The target was a DDE Tnp4 domain-containing protein from Spodoptera.

Target sequence: MALSYFYIRASLLEEEDDDCERARKRRKLREKFNPAKIPDKEFLYKYRVTRELYEVLCDELIPLLRPKKSCTGLDPKLKILAALNYYAWGHLRGVTNRRCRMLLSKQSRTRCTGEVTRALNDPSILEKFIQFPETQEDREMNKQKYYEKFGFPNVLGCVDCTHVLVLKPPTDDHYLYLNNNSHTVFSQIVCDADCNIISVDSSHGGASTKQNVWNANPLSNHMQNLDDTAYILGDSSYAQQDYLMTPIKDPAKLTPESRYNVIHKAAHSTATQTIRELKSRWRCLLANKPRYFFDMMAKIFKACCVLHNICNMAGLKAPEMTLKDVRGERRRYKNANCCDYEDSSAGVEARSQLVEYFETVRFVHNKAKTIARRMR

Starting minibinder sequence: SFLEYVFRLARGFDRFSRRIFRILVRFYRESAEELERARGGSPRERARAEASFRWWRSKLRSYAEARARRHR

Predicted complex (target, then binder):
Amino acid sequence: MALSYFYIRASLLEEEDDDCERARKRRKLREKFNPAKIPDKEFLYKYRVTRELYEVLCDELIPLLRPKKSCTGLDPKLKILAALNYYAWGHLRGVTNRRCRMLLSKQSRTRCTGEVTRALNDPSILEKFIQFPETQEDREMNKQKYYEKFGFPNVLGCVDCTHVLVLKPPTDDHYLYLNNNSHTVFSQIVCDADCNIISVDSSHGGASTKQNVWNANPLSNHMQNLDDTAYILGDSSYAQQDYLMTPIKDPAKLTPESRYNVIHKAAHSTATQTIRELKSRWRCLLANKPRYFFDMMAKIFKACCVLHNICNMAGLKAPEMTLKDVRGERRRYKNANCCDYEDSSAGVEARSQLVEYFETVRFVHNKAKTIARRMR
Amino acid sequence: SFLEYVFRLARGFDRFSRRIFRILVRFYRESAEELERARGGSPRERARAEASFRWWRSKLRSYAEARARRHR
Repeated sequence: MALSYFYIRASLLEEEDDDCERARKRRKLREKFNPAKIPDKEFLYKYRVTRELYEVLCDELIPLLRPKKSCTGLDPKLKILAALNYYAWGHLRGVTNRRCRMLLSKQSRTRCTGEVTRALNDPSILEKFIQFPETQEDREMNKQKYYEKFGFPNVLGCVDCTHVLVLKPPTDDHYLYLNNNSHTVFSQIVCDADCNIISVDSSHGGASTKQNVWNANPLSNHMQNLDDTAYILGDSSYAQQDYLMTPIKDPAKLTPESRYNVIHKAAHSTATQTIRELKSRWRCLLANKPRYFFDMMAKIFKACCVLHNICNMAGLKAPEMTLKDVRGERRRYKNANCCDYEDSSAGVEARSQLVEYFETVRFVHNKAKTIARRMR
Repeated sequence: SFLEYVFRLARGFDRFSRRIFRILVRFYRESAEELERARGGSPRERARAEASFRWWRSKLRSYAEARARRHR
């Protein structure tokens, strides 16, 4: 007993000494760390923001973070930088996160991500950076931008959904999160013509359909109750409504219906592009192995949406999504079809009026070109 | 001038909006300097500098106009 007890105690003391030594070394490295010394291209690559934008983010987020209470506590600015590194690259070990691994233990990095994610989900932050147009003036501006870009009148935004992997919930309702042998959060966004995210819903699991997510969202009732003519564009996974414009199924070639689909696809590609930019900038959303349960990943998704909008405001271009990323996303997830939710007759009529409108515009345009050629 | 116009729009900006505006102004100015330096360069270099300048001018104008409307 006595010798075994002494050996056990000696081993525990050696582990404690090693942990203390690692913590002391990391603290010394943190004391020397100066983000101003990181080259600009490296900073943008690793954190997806410029140094100036990082300082702006710090000013917005630090009031929502726990302050440094001791010399061994973490600087809130470093917490933000560690979280940005995670959002940008996920848990990949390599050159992109080596500096954070040198400065912070895995436990500390996870705690930083959690704290910063909660701050980015604070109602004051979400309301500031994710805004659906509330006034008629704001709605008319969104409609004008879509019309100028695509010739599609009265569009407020484009809706689409995307999956992000989550750990299998330990609860009996885990089947609600299942998609194609994986568990996911199924997030819905609405975007404007400039690829800003104006609405986000991350409250649904991967077994949901796009239509069910839309129906449960208060925005669906809001759109129904607007006094002015306004549309959200959705893909063929949504039912046609007078406020939600979808493609026409299987139009004959070279018809007004097929030309409507071309214009619709061009405008709705804004949602596809927004999701690609979101995921390519914040690659934690592209991870092929789940690391978080639903509740935390839903908050990470919203945090990345806030960061997407801030980067977009500052004119920062997203990295291009690689062909491997695109194929991986397509292969990994399969959306369920919307069963038995029917197109409305008012919606079908509104879409038919758009088909006629686009034909009228095309006819007028062709007459103007003929006149201009004759005047040459 | 264009800078005078966007600075006039920015007079009522809150702190956050003004900091984003200042970032966009800096990138606009850097793209204008790059465009000037490219005048003696290859056609490819000039085209890239022109595209960058138009991009930053457009972003700065759009941001300033949109934020000015929301602060009214």

Nothing here was measured in an experiment: the structures and the effects on binding are all computed predictions.

The first variant combined F53Y and W55H, both in the binder's third helix, and scored below the starting design. Phe53 had made no lasting contact with the target, whereas Trp55 had rested against the target's Lys317. The model could not place the variant with confidence, so there were no new contacts to read. Trading a broad indole for a smaller, more polar imidazole seemed the likelier cause, although the two substitutions were not separated. The starting design remained the incumbent.

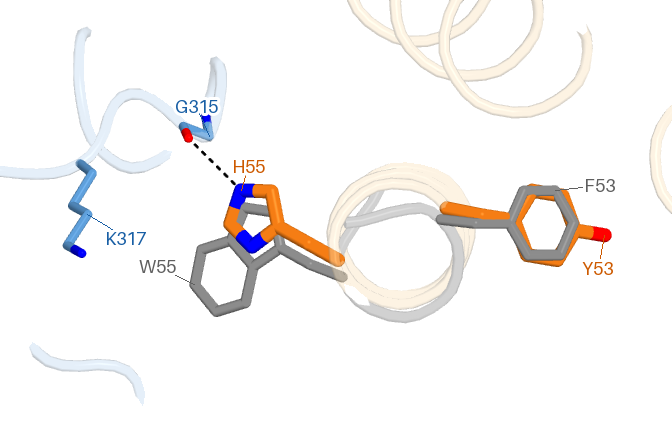
Binder substitutions W55H and F53Y beside target Gly315 and Lys317, with old side chains in gray, new ones in orange and target residues in blue. Here and below, any dashes link polar atoms that lie close in one sampled model; the text counts only contacts that most of the models share.

The next variant joined W55H to L24A and R54L, and it too was less likely to bind, by the model. In the incumbent, Leu24 on the second helix lay against the target's Ala314, while Arg54 on the third had no regular partner. Again no reliable pose emerged. Shrinking both Leu24 and Trp55 may have left too little surface against the target loop from Ala314 to Lys317, but the loss could not be assigned to any one change.

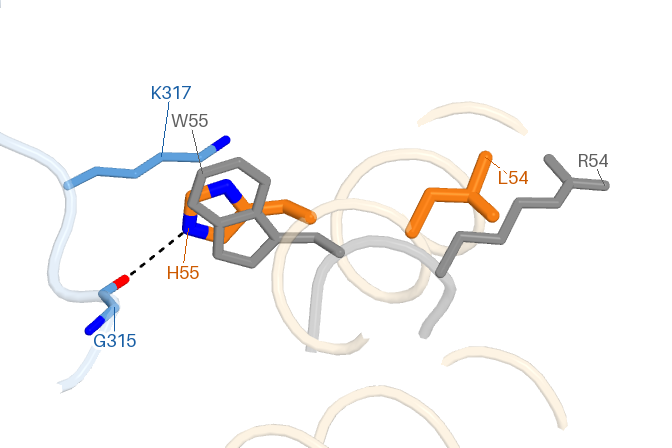
Binder substitutions W55H and R54L, with target Gly315 and Lys317.

S52E, alone in the third helix, scored far above the starting design. The binder's Ser52 had not engaged the target in any steady way, but the longer, negatively charged glutamate formed a salt bridge with the target's Lys317. Elsewhere, binder Ile20 gained packing against target Ala314, and binder Lys59 against target Met313. The new charge pair probably anchored this edge of the interface and helped both helices settle onto the target. This variant became the incumbent.

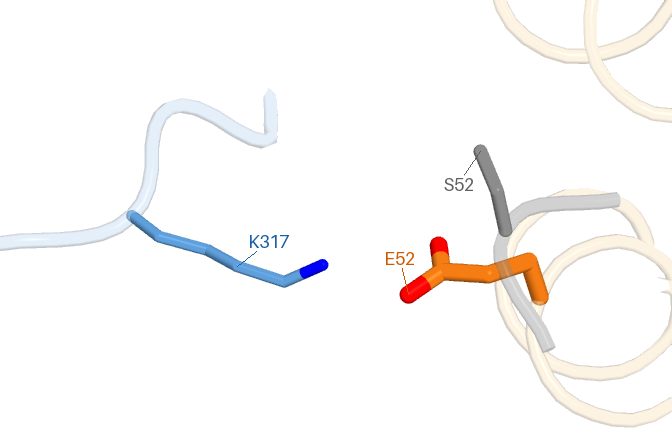
Binder substitution S52E, with target Lys317.

On that background, L24A by itself made the design far less likely to bind, by the model. The alanine still reached the target's Ala314, and the differences lay around it. Binder Phe16 and Lys59 both came away from target Met313, and Lys59 exchanged its hydrogen bond to the backbone of target Asn312 for another to the same residue. The leucine's bulk may therefore have supported the fit of its neighbours.

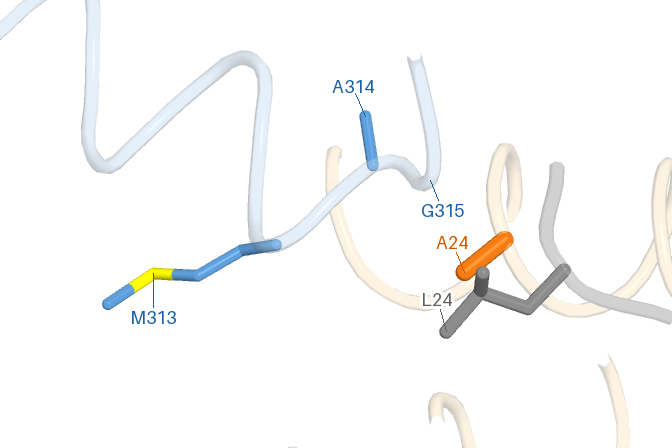
Binder substitution L24A, with target Met313, Ala314 and Gly315.

W55H, now made singly, scored far below the incumbent. In this background the binder's Trp55 lay over the target's Gly315. Histidine kept no steady contact, and binder Lys59 again lost its packing on target Met313. Glycine leaves the backbone open to a large, flat ring, and histidine was presumably too small to cover it. This supported the suspicion that W55H had contributed to the earlier losses.

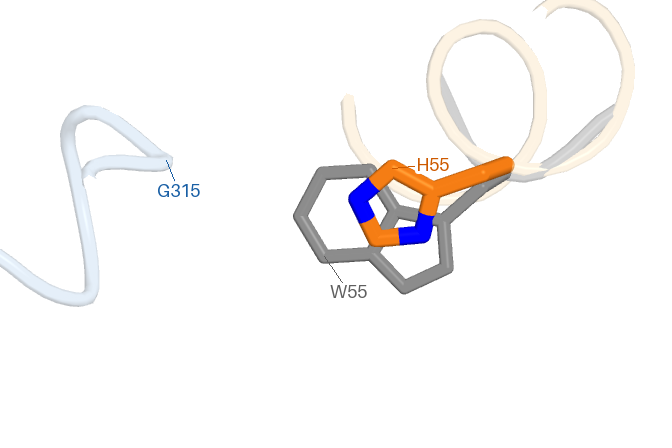
Binder substitution W55H, with target Gly315.

With L24S, the design was less likely to bind than the incumbent, by the model. Serine only grazed the target's Met313 and Ala314. Binder Phe27 picked up target Thr50, but binder Phe16 and Lys59 left Met313, and the hydrogen bond from Lys59 to the target's Asn312 backbone disappeared. A small hydroxyl side chain is a poor replacement for leucine in a nonpolar contact, though the contacts did not make clear why it cost less than alanine had.

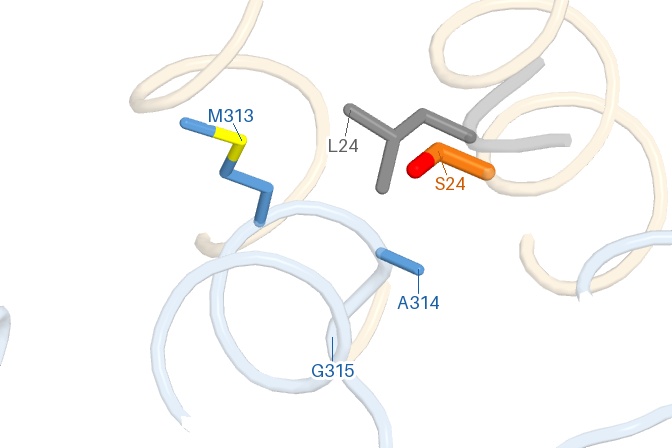
Binder substitution L24S, with target Met313, Ala314 and Gly315.

A variant carrying S31A in the second helix and R67Q in the third scored above the incumbent. Binder position 31 had no steady contact before or after. Arg67 had merely brushed the target's Met313, and glutamine did not keep even that, so the interface offered no explanation. Alanine favors a helix more than serine does, and removing an arginine might ease repulsion within a very basic binder, but neither effect was isolated. Both substitutions were carried forward.

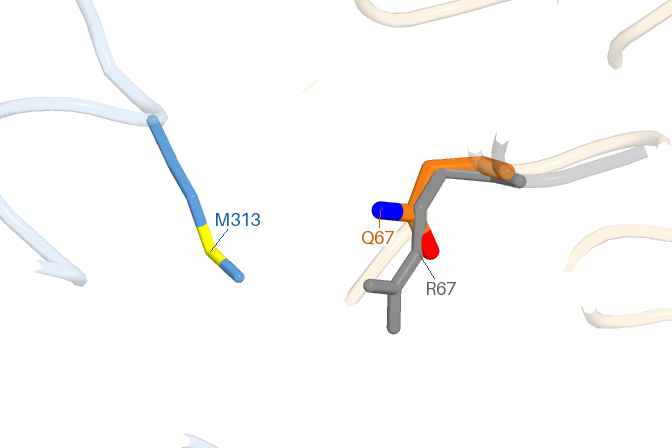
Binder substitution R67Q, with target Met313.

L24A was then made in this new incumbent and scored about level with it. The alanine only skimmed target Met313 and Ala314, and binder Lys59 lost both its packing on Met313 and its bond to the target's Asn312 backbone. In return, binder Ile23 reached Ala314 and binder Phe27 reached target Gly315, while binder Trp56 went from packing on that glycine to hydrogen bonding with its backbone. The neighbours appeared to make up for the missing leucine, but with no net gain Leu24 stayed.

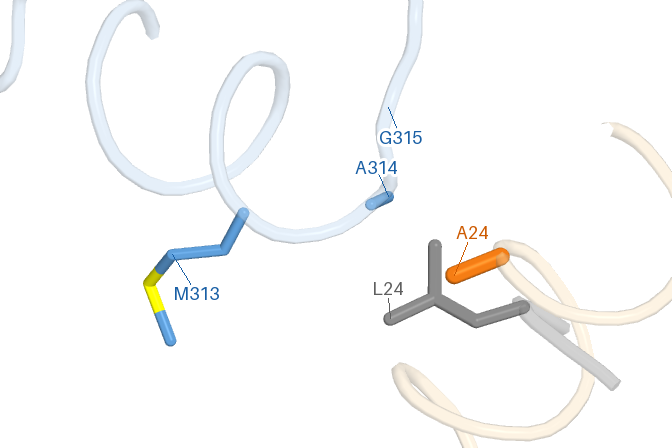
Binder substitution L24A in the design carrying S31A and R67Q, with target Met313, Ala314 and Gly315.

F7E, in the first helix, made the design more likely to bind, by the model. Neither the phenylalanine nor the glutamate held any contact with the target, so the cause was presumably indirect. An acidic side chain could pair with the binder's own arginines or temper its positive charge, though that remained conjecture. The substitution was kept.

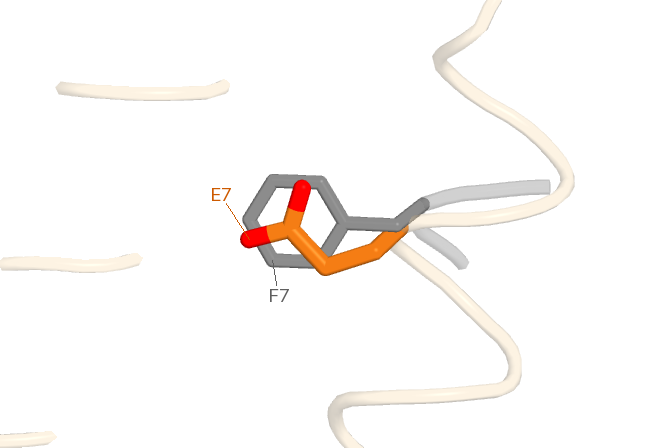
Binder substitution F7E, with no target residue near enough to be drawn.

Once Glu7 was in place, L24A scored below the incumbent. Alanine again made only glancing contact with target Met313 and Ala314. Binder Phe27 gained target Gly315 and binder Trp56 gained target Lys317, while binder Lys59 left the target's Met313 and Asn312 backbone for the backbone of its Asp194. Evidently the rearrangement did not repay the lost leucine packing here, and the cost of alanine seemed to depend on the rest of the binder.

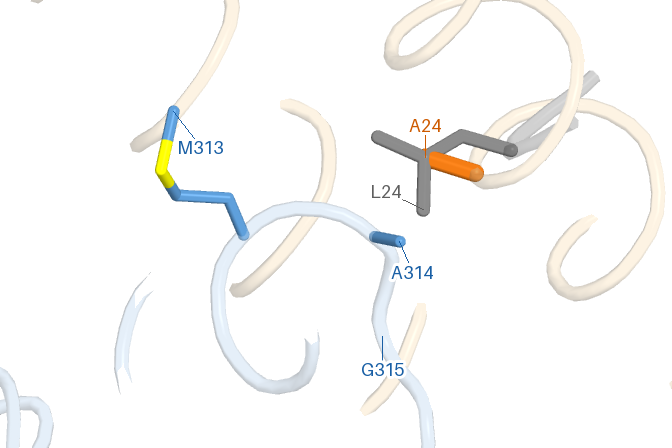
Binder substitution L24A in the design carrying F7E, with target Met313, Ala314 and Gly315.

F16P and R19D, made together in the second helix, left the design far less likely to bind, by the model. The binder's Phe16 had been nestled among target Val56, Glu60, Lys128, Phe129 and Met313. Its Arg19 had leaned on Val56 and formed a salt bridge with target Asp59. The variant's position on the target could not be predicted reliably, but either change was a plausible cause. Proline removes the aromatic ring and tends to break a helix, and aspartate would set a negative charge opposite Asp59. Neither was retained.

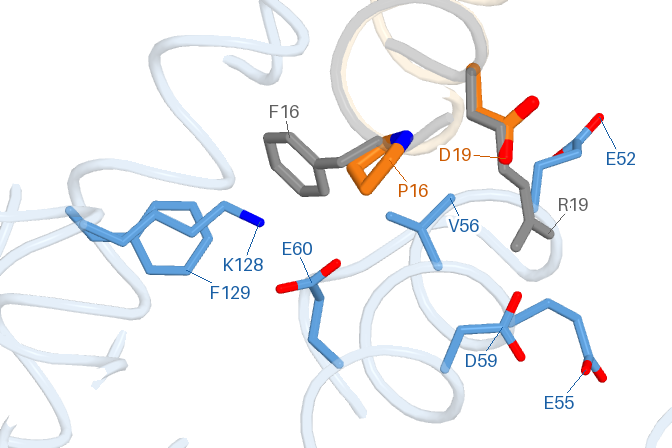
Binder substitutions F16P and R19D, with the variant laid onto the earlier design's pose beside target Glu52, Glu55, Val56, Asp59, Glu60, Lys128 and Phe129.

The combination of L24A, W56F and R72K scored above the incumbent. This time the binder's Ala24 sat against target Ala314. In the third helix, Trp56 had covered target Gly315, whereas Phe56 lay against target Lys317, whose long aliphatic stem can suit an aromatic ring. At the binder's tail, Arg72 had just brushed target Glu137, and the lysine made no steady contact.

Binder Ile23 and Phe27 also gained packing on Ala314 and Gly315, respectively, and binder Lys59 moved from the target's Met313 and Asn312 backbone to its Asp194 backbone. Since L24A alone had never helped, one reading was that the smaller residues at positions 24 and 56 fitted the loop better as a pair. No variant tested that pair or excluded a part for R72K. All three passed into the new incumbent.

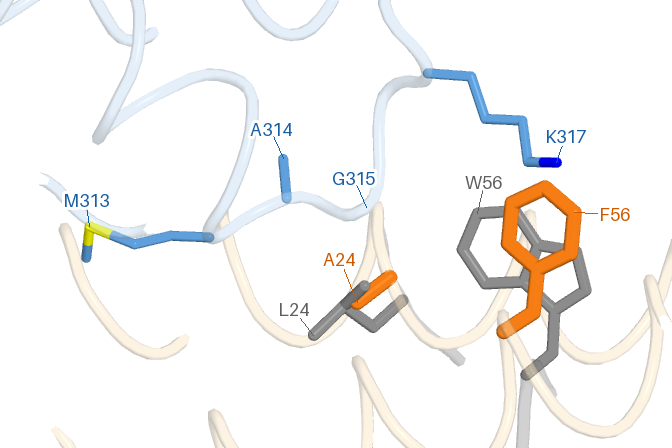
Binder substitutions L24A and W56F, with target Met313, Ala314, Gly315 and Lys317.

R18L left the design about as likely to bind as before, by the model. Although this position in the second helix was next to the binder's Arg19, neither arginine nor leucine engaged the target from it, which probably explained the indifference to charge. Arg18 stayed.

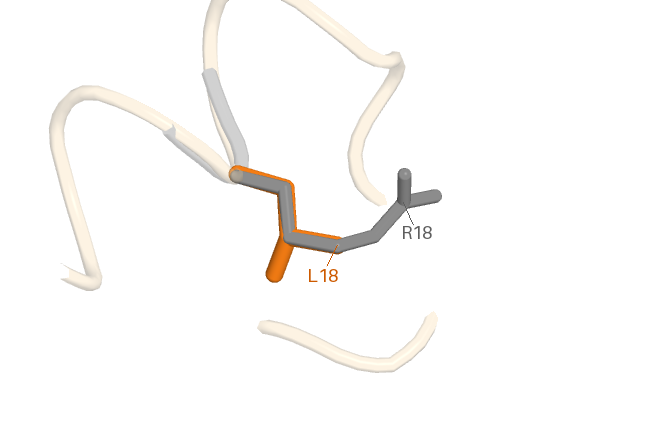
Binder substitution R18L, with no target residue near enough to be drawn.

F27Q, further along the same helix, scored about even with the incumbent. Glutamine lay against the target's Gly315 and Leu316 as phenylalanine had, and the binder's Glu52 added packing against target Lys317. This contact apparently did not require an aromatic ring, but the exchange brought no advantage and Phe27 was retained.

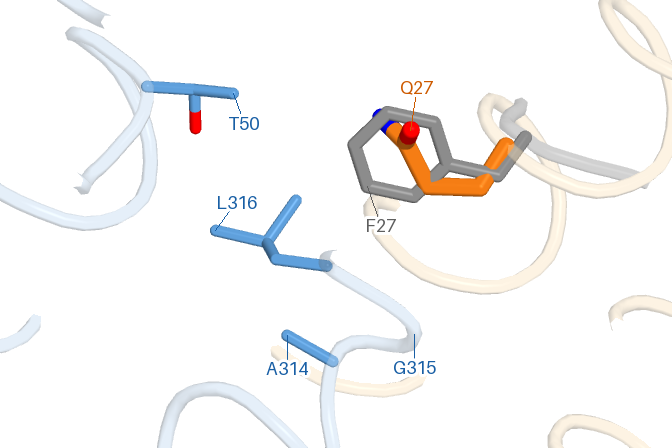
Binder substitution F27Q, with target Thr50, Ala314, Gly315 and Leu316.

The best design overall carried F7E, L24A, S31A, S52E, W56F, R67Q and R72K. It scored far above the start, and its interface was predicted with confidence.

Final sequence: SFLEYVERLARGFDRFSRRIFRIAVRFYREAAEELERARGGSPRERARAEAEFRWFRSKLRSYAEAQARRHK

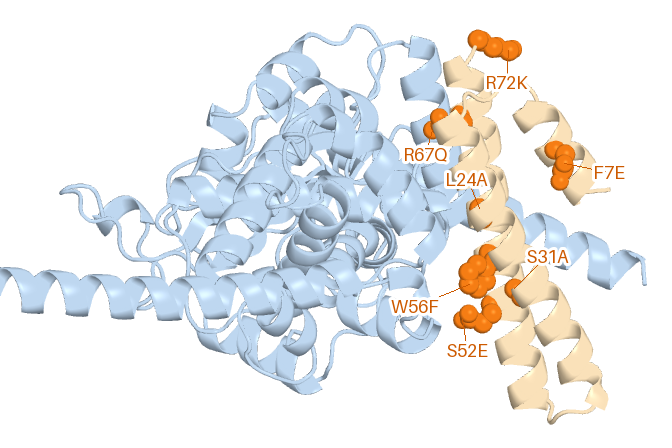
The whole final complex, with the target in pale blue, the binder in pale orange and the side chains that differ from the start as orange spheres.

The predictions favored a second helix with a nonpolar centre and basic flanks. Binder Phe16 sat among target Val56, Glu60, Lys128 and Phe129, while binder Ile20 and Ile23 between them covered target Leu53, Met313 and Ala314. The binder's Arg15 and Arg19 paired with target Asp59, and its Arg26 with target Glu52. Along the third helix, binder Tyr63 met target Met313, and binder Lys59, Ser62, Arg69 and Arg70 supplied polar contacts, although none of those five was varied.

The clearest predicted preferences lay at the target loop from Ala314 to Lys317: a glutamate at binder position 52 to meet the lysine, and a large aromatic ring at 55 to cover Gly315. Leucine was the safer choice at binder position 24, with alanine part of a gain only alongside Phe56 and Lys72. Positions 18 and 27 tolerated the changes tried, and glutamate at 7 helped from outside the interface. The predictions argued against histidine at 55, against shrinking position 24 on its own, and against replacing the binder's Phe16 and Arg19 with proline and aspartate.